Substitutions in a minibinder against an iron and zinc uptake regulator

The target was an Fe2+/Zn2+ uptake regulation protein from Bacillota, possibly a single domain of it: MRKEMIIQRLKERGCRITKQRLLLLDIILEEDCCCCKEIYYKASKKDQNIGPATVYRMINTLEEIGAITRRSTFTVNLPPEEEKTAV

The starting design was an 83-residue minibinder: NDESVEEVLAEIKRNGMSKEDYIRLRGMLYRLMVSLGVYSESQREREVIQWLAVAHYYYRKGLSDKEIKEIMRDELIWTKENQ

Computed backbone of the complex, before any changes:
Amino acid sequence: MRKEMIIQRLKERGCRITKQRLLLLDIILEEDCCCCKEIYYKASKKDQNIGPATVYRMINTLEEIGAITRRSTFTVNLPPEEEKTAV
Amino acid sequence: NDESVEEVLAEIKRNGMSKEDYIRLRGMLYRLMVSLGVYSESQREREVIQWLAVAHYYYRKGLSDKEIKEIMRDELIWTKENQ
């Protein structure tokens, strides 16, 4: 159900639904990946022809439609004080 | 690979990377790939453009050249080691 809703939003924005993009969507929804590199690694094992442009353009599109949110953890300057995002 | 060089370049131009930023980031990425030994002479432009799409993603997020370079170094090393 969620996958089909995302596919519909992609189509509404004029995005082509390719085999590689469907593979990426499955990995993102099923594998609970923490970063773009993990998504690319898993995708490349399933389709050796998939390149980094395909992966990152898909991630960007999914972020634009609100289907996913990517967190980047470049630095940890302080210990986490609100790790649960409680009010 | 269903992403052609032409498609990637067209998207970068549509999404607001200035010509000056494009030249600078492409040159930085090329030198980085050569220094890391992930450079293929026979597919040089294709590989640089593939990874430029990655750098463009971070450029749109507003990261500095230094931040982009550090991320690209880590991703290229990781990719080389895991392929």

The site centred on the target helix bearing Pro52, Ala53, Thr54, Tyr56, Arg57, Glu63 and Glu64. Thr18, Gln20 and Arg21 lay to one side, and Lys37, Tyr40 and Tyr41 to the other. The binder met this surface with its N-terminal loop and helices 1, 3 and 4.

Nothing was measured: all structures and effects on binding were predicted by a model. Each mutant was compared with its parent, the best design up to that point. Substitutions always refer to the binder.

(1) The bottom line on proline in place of Asp2 was poorer predicted binding. In the N-terminal loop, the aspartate had hydrogen-bonded to the target's Thr18 and Thr54, and its backbone to Gln20. The mutant could not be placed reliably. Proline lacks both charge and a backbone NH, and it restricts the chain, any of which may have disturbed the loop.

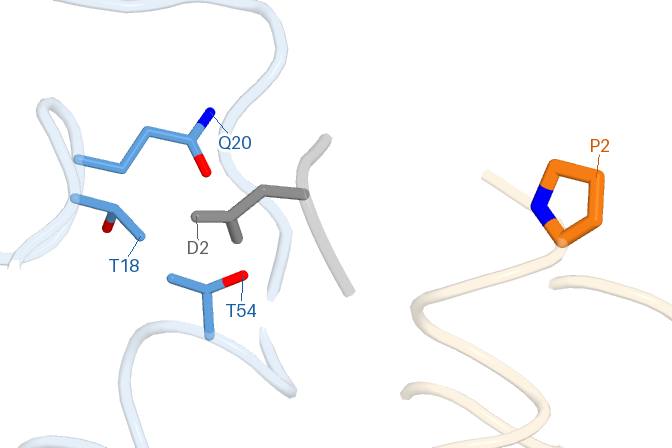
Proline in place of Asp2, laid onto the parent's pose near target Thr18, Gln20 and Thr54, with the old side chain gray, the new one orange and target residues blue. In every panel, a dashed line is a polar contact in that particular model; the text goes by what most predictions agree on, which may be fewer bonds.

(2) With tyrosine in place of Gln83, predicted binding went down. The C-terminal glutamine had only grazed the target's Tyr40, and the mutant's position was uncertain. So faint an original contact did not explain the loss.

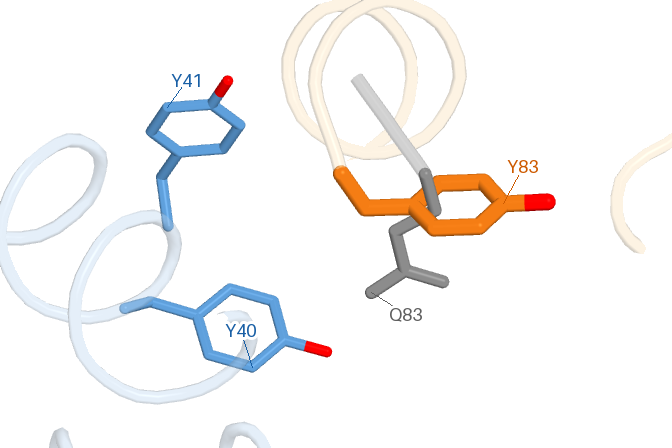
Tyrosine in place of Gln83, with target Tyr40 and Tyr41.

(3) Computed affinity after putting serine in place of Asn1 was essentially unchanged. The asparagine had brushed the target's Gln20, Asn49, Gly51 and Thr54, while serine brushed only Gln20. Binder Asp2 also lost its hydrogen bond to target Thr18, apparently at little cost.

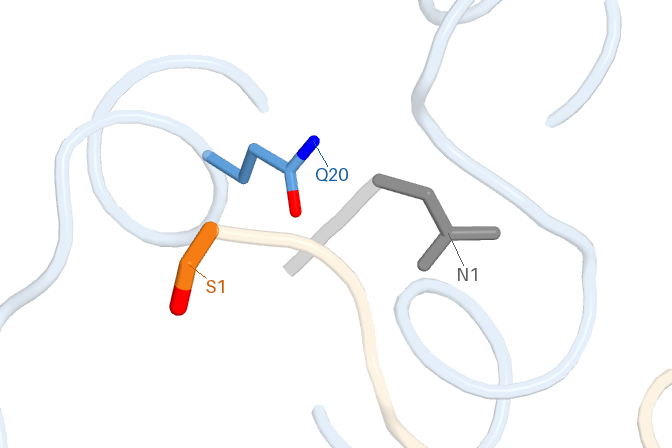
Serine in place of Asn1 beside target Gln20, with the parent laid onto the new pose.

(4) Per the model, glutamine in place of Glu3 probably impaired recognition of the target. This loop glutamate had formed salt bridges with the target's Arg21 and Arg57 and rested against Ala53 and Thr54. Glutamine keeps the shape without the charge, which may have contributed, but no dependable pose emerged to show that charge was the cause.

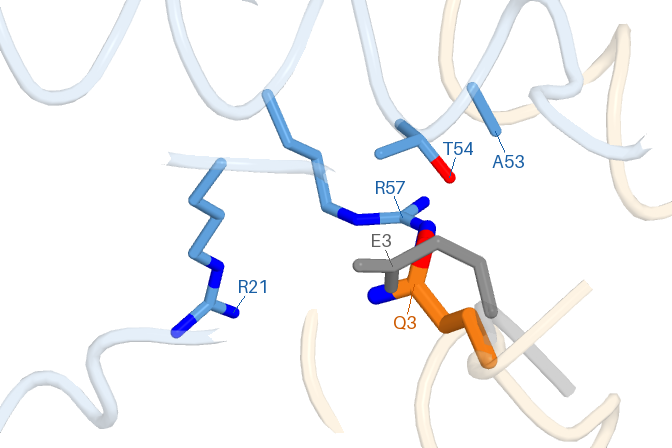
Glutamine in place of Glu3, with target Arg21, Ala53, Thr54 and Arg57.

(5) With glutamate in place of Asp2, the target was expected to be held about equally tightly. The longer acid lay against the target's Thr18 and Gln20 without the aspartate's hydrogen bonds, and binder Tyr57 lost its bond to target Arg70. Those particular bonds seemed dispensable, so proline had more likely suffered from its rigidity or lack of charge.

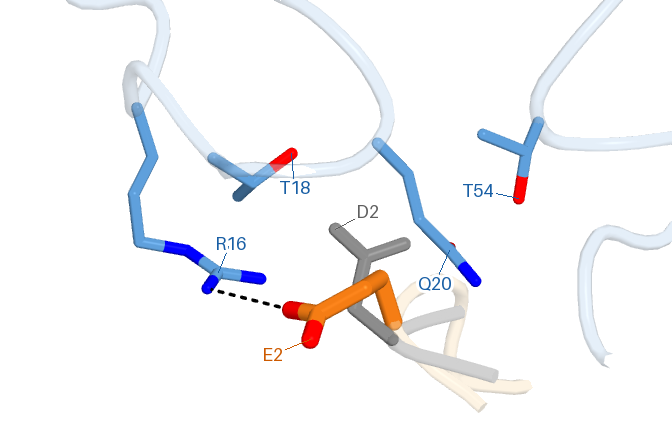
Glutamate in place of Asp2, with target Arg16, Thr18, Gln20 and Thr54.

(6) For tyrosine in place of Glu3 together with lysine in place of Glu11, predicted binding was lower. Both glutamates, the latter on helix 1, had paired with the target's Arg57, and Glu3 also with Arg21. The mutant found no convincing pose. Removing acids and adding a positive charge beside arginines was plausibly unfavorable, though the blame could not be divided.

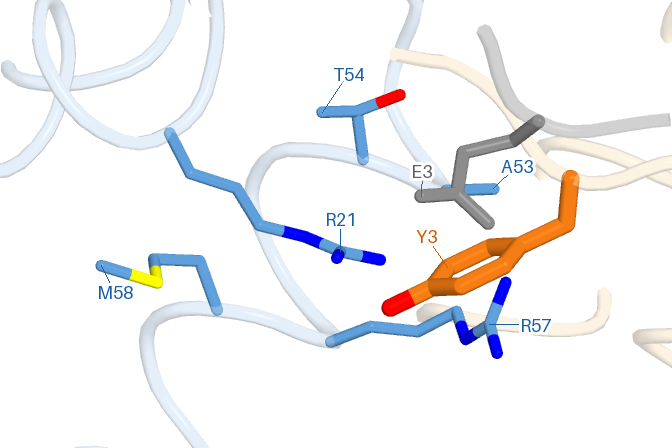
Tyrosine in place of Glu3, laid onto the parent's pose near target Arg21, Thr54 and Arg57.

(7) The bottom line on glutamate in place of Asp2 with lysine in place of Glu11 was poorer modelled binding. No trustworthy arrangement was found. Since Glu2 alone had been tolerated, suspicion fell on Lys11, which put a like charge where a salt bridge to the target's Arg57 had been.

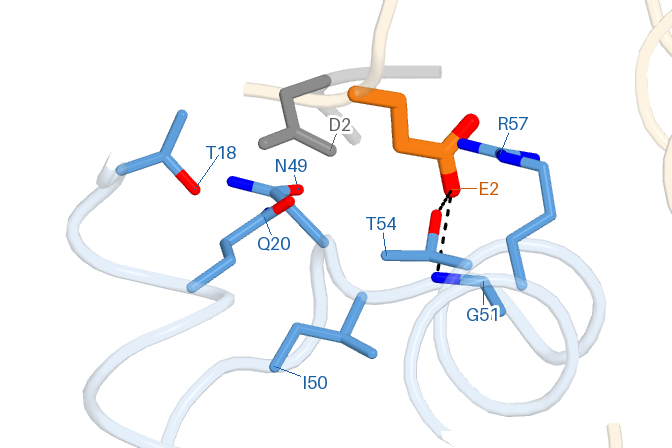
Glutamate in place of Asp2, with target residues including Thr18, Gln20, Thr54 and Arg57.

(8) With methionine in place of Glu3 and phenylalanine in place of Trp78, predicted binding stayed put. Methionine gave up the salt bridges but still lay against the target's Ala53, Thr54 and Arg57. On helix 4, phenylalanine covered target Lys37 and Tyr41 as tryptophan had. Binder Asp2 traded target Thr18 for the Gly51 backbone, and binder Tyr57 lost its bond to target Arg70. Charge at position 3 was thus not indispensable here; nonpolar packing may have compensated.

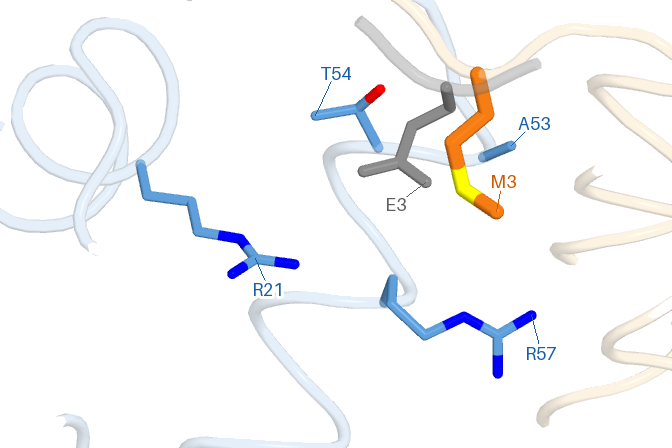
Methionine in place of Glu3, with target Arg21, Ala53, Thr54 and Arg57.

(9) Predicted affinity after putting arginine in place of Tyr57 was reduced. From helix 3, the tyrosine had lain against the target's Tyr56 and Asn60 and hydrogen-bonded to Glu63 and Arg70. The mutant's placement was doubtful. Arginine might have paired with target Glu63, but it lacked the ring and may have been repelled by Arg70.

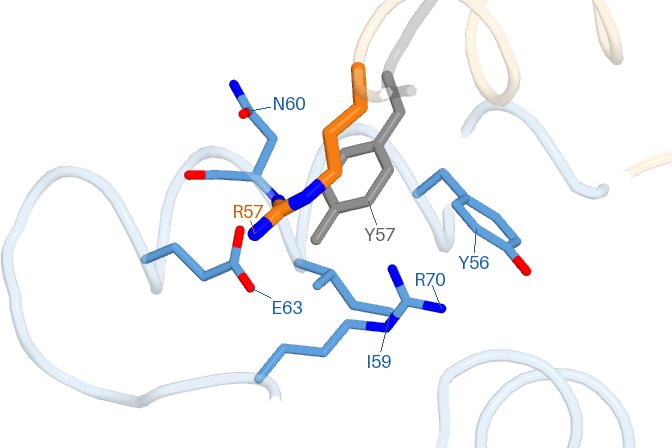
Arginine in place of Tyr57, laid onto the parent's pose near target Tyr56, Asn60, Glu63 and Arg70.

(10) Per the model, glutamate in place of Asp74 with valine in place of Thr79 probably enhanced recognition. The old helix 4 residues had only skimmed the target's Lys37 and Tyr40, respectively. Glu74 made no lasting contact, while Val79 met target Pro52, a good nonpolar match. The binder also shifted: its Val8 and Gln50 engaged target Arg57 and its Trp51 reached target Ala53, while its Glu3 and Glu11 lost some packing. Neither substitution could be credited alone, and both were carried into the new parent.

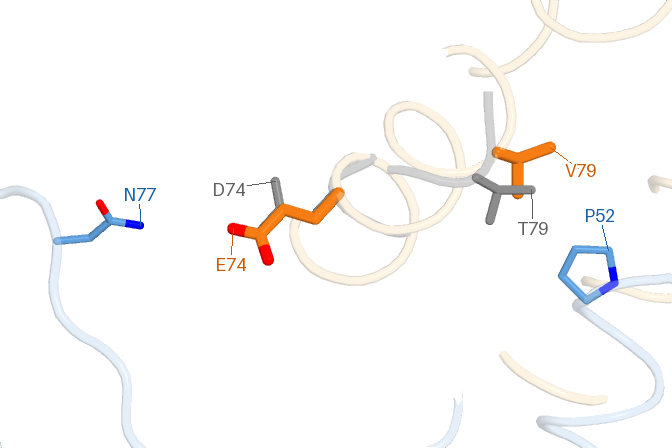
Valine in place of Thr79 and glutamate in place of Asp74, with target Pro52 and Asn77 and the parent laid onto the new pose.

(11) With isoleucine in place of Glu75, the target was expected to be held about as tightly as before. This helix 4 glutamate had a salt bridge to the target's Lys37 and both hydrogen-bonded and packed with Tyr56. Isoleucine kept only the packing, and binder Val8 and Trp78 lost contact with target Arg57 and Pro52, respectively. A better nonpolar fit may have offset these losses. The parent was retained.

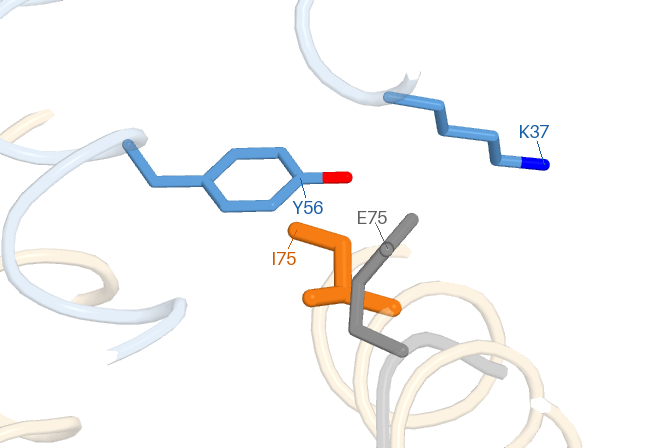
Isoleucine in place of Glu75, with target Lys37 and Tyr56.

(12) For leucine in place of Ile12, computed binding was steady. Neither side chain at this helix 1 position touched the target consistently, and so conservative an exchange presumably left the fold alone.

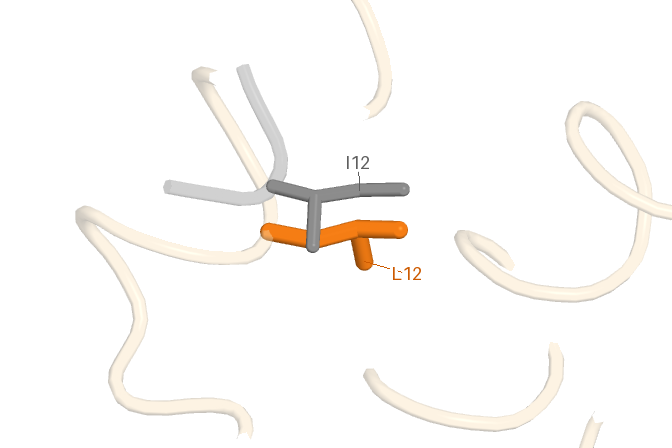
Leucine in place of Ile12, with no target residue close enough to draw.

(13) The bottom line on glutamate in place of Val5 was improved predicted binding. Neither residue, on helix 1, held a contact with the target, but the neighboring loop rearranged. Binder Asn1 bonded through its backbone to target Gln20, binder Asp2 left Gln20 and bonded to the Gly51 backbone, and binder Glu3 settled against target Thr54. The effect was probably indirect, through loop positioning or attraction to the arginine-rich surface. This mutant became the parent.

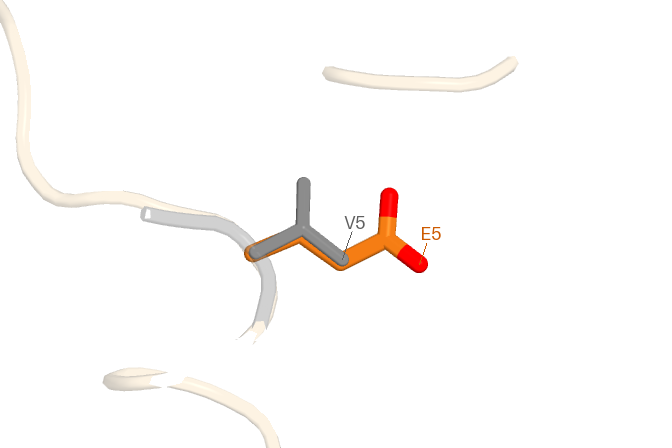
Glutamate in place of Val5, with no target residue close enough to draw.

(14) With isoleucine in place of Glu11, predicted binding went down sharply. In this parent the glutamate paired with the target's Arg21, which isoleucine could not do, and the mutant had no credible pose. Together with the lysine mutants, this suggested that position 11 needed an acid.

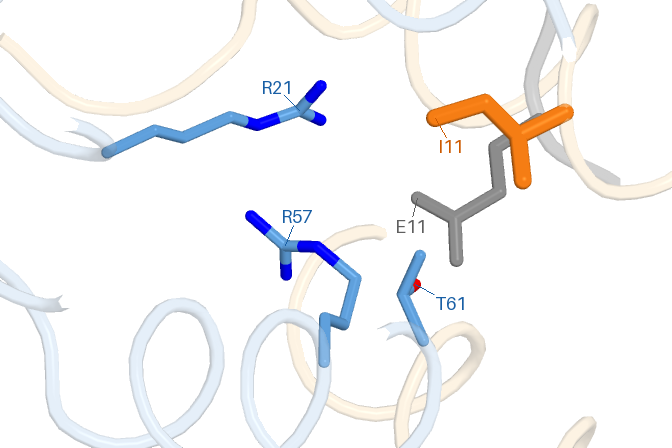
Isoleucine in place of Glu11, laid onto the parent's pose near target Arg21, Arg57 and Thr61.

(15) Computed affinity after putting leucine in place of Val8 was greatly reduced. The valine had sat against the target's Arg57 from helix 1, and the model could not settle on a position for the mutant. Leucine is also nonpolar but reaches farther, so the space was probably too tight for it.

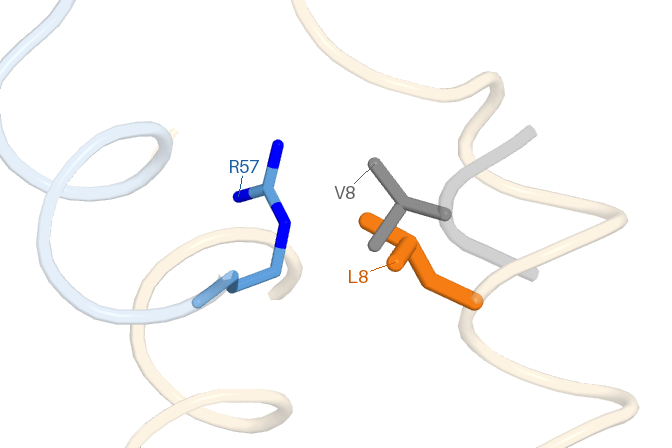
Leucine in place of Val8, with target Arg57.

(16) Per the model, isoleucine in place of Glu75, now tried on the parent carrying Glu5, probably enhanced recognition greatly. Isoleucine again packed against the target's Tyr56 and gave up the hydrogen bond to it. This time, however, the glutamate had no salt bridge to target Lys37 to surrender, and no contacts were lost elsewhere. That may explain why a previously neutral substitution paid off. This mutant became the parent.

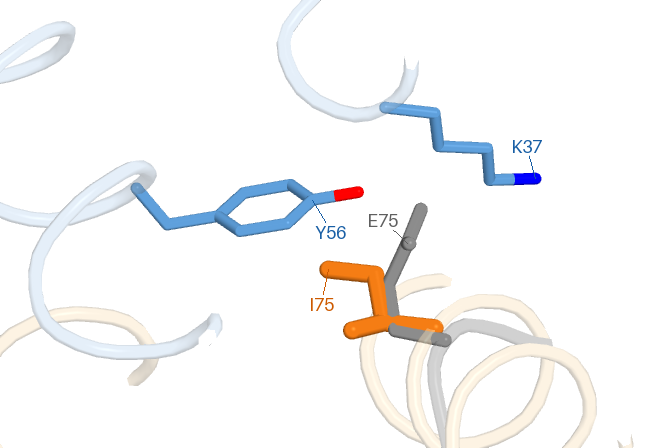
Isoleucine in place of Glu75 in the Glu5 background, with target Lys37 and Tyr56.

(17) With isoleucine in place of Arg60, the target was expected to be held far more weakly. The helix 3 arginine had formed a salt bridge with the target's Glu64, despite lying near the like-charged Arg13. Isoleucine scarcely reached Glu64. Distant contacts also went, including binder Glu11 with target Arg21 and binder Val8 with target Arg57, so the salt bridge may have helped align the whole binder.

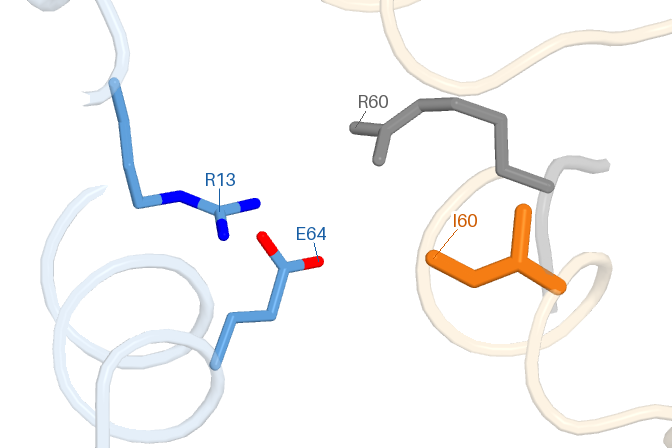
Isoleucine in place of Arg60, with target Arg13 and Glu64.

(18) For tyrosine in place of Glu3, this time alone, predicted binding was lower. The ring lay against the target's Arg16, Thr18 and Arg21 and hydrogen-bonded to Arg21 and the Arg16 backbone. However, the salt bridges and the packing on target Thr54 disappeared, and binder Asn1 and Asp2 lost their bonds to target Gln20, Asn49 and Gly51. New contacts from Asp2 to target Thr18 and Gln20 apparently did not repay the displacement of the loop.

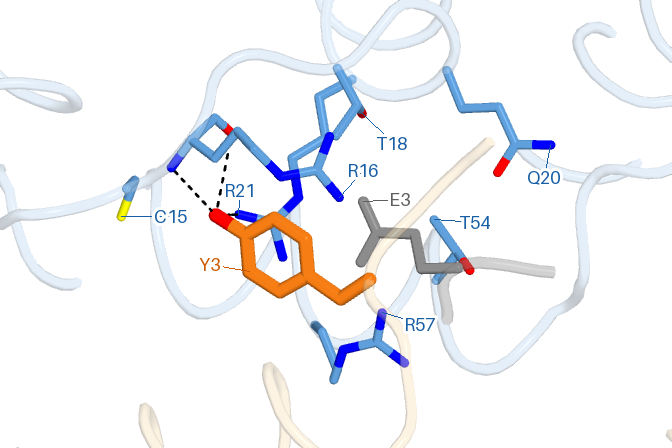
Tyrosine in place of Glu3, with target residues including Arg16, Thr18, Arg21 and Arg57.

(19) The bottom line on proline in place of Glu3 was much poorer predicted binding. Proline touched only the target's Arg57, giving up the salt bridges, the hydrogen bond to Thr18 and the packing on Thr54. Binder Asp2 came away from target Asn49 and Gly51, and binder Val8 from target Arg57, although binder Val79 regained target Pro52. As at position 2, a rigid residue probably distorted the loop.

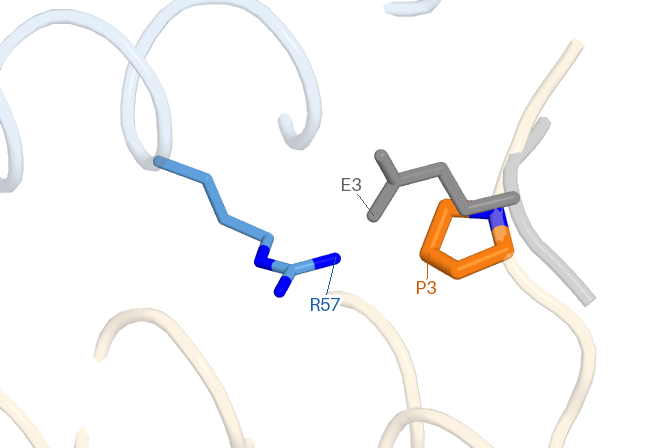
Proline in place of Glu3 beside target Arg57, with the parent laid onto the new pose.

The best design overall was mutant 16, which carried Glu5, Glu74, Ile75 and Val79. It was predicted to bind far better than the starting design, with a confidently modelled interface.

Its sequence was: NDESEEEVLAEIKRNGMSKEDYIRLRGMLYRLMVSLGVYSESQREREVIQWLAVAHYYYRKGLSDKEIKEIMREILIWVKENQ

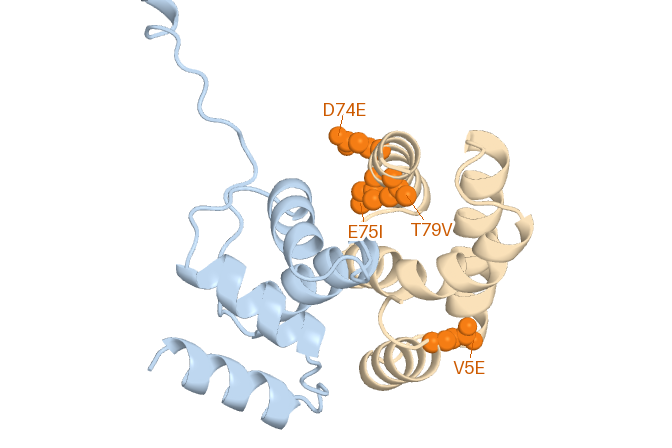
The final complex, with the target pale blue, the binder pale orange and the side chains that differ from the start as orange spheres.

Against the target's Arg21 and Arg57, the predictions favored an acidic, closely fitting binder surface. This meant glutamate at 11, a compact valine at 8, and a proline-free loop able to hydrogen-bond around target Gln20, Asn49, Gly51 and Thr54. Either acid served at position 2 in the starting design. Glutamate remained the choice at 3, although methionine was tolerated in a double mutant, and glutamate at 5 helped without touching the target.

Around the target's Pro52, Tyr56, Tyr40 and Tyr41, the preferred surface was nonpolar and aromatic. Binder Trp51 and Val54 packed there but were never varied, position 78 accepted either aromatic side chain tried, and isoleucine at 75 helped once Glu5 was present. Glu74 and Val79 were supported only as a pair. Toward target Glu63 and Glu64, the predictions favored keeping the binder's Tyr57 and Arg60.

The predictions argued against proline at 2 or 3, glutamine or tyrosine at 3, a larger side chain at 8, loss of the acid at 11, arginine at 57, isoleucine at 60 and tyrosine at 83.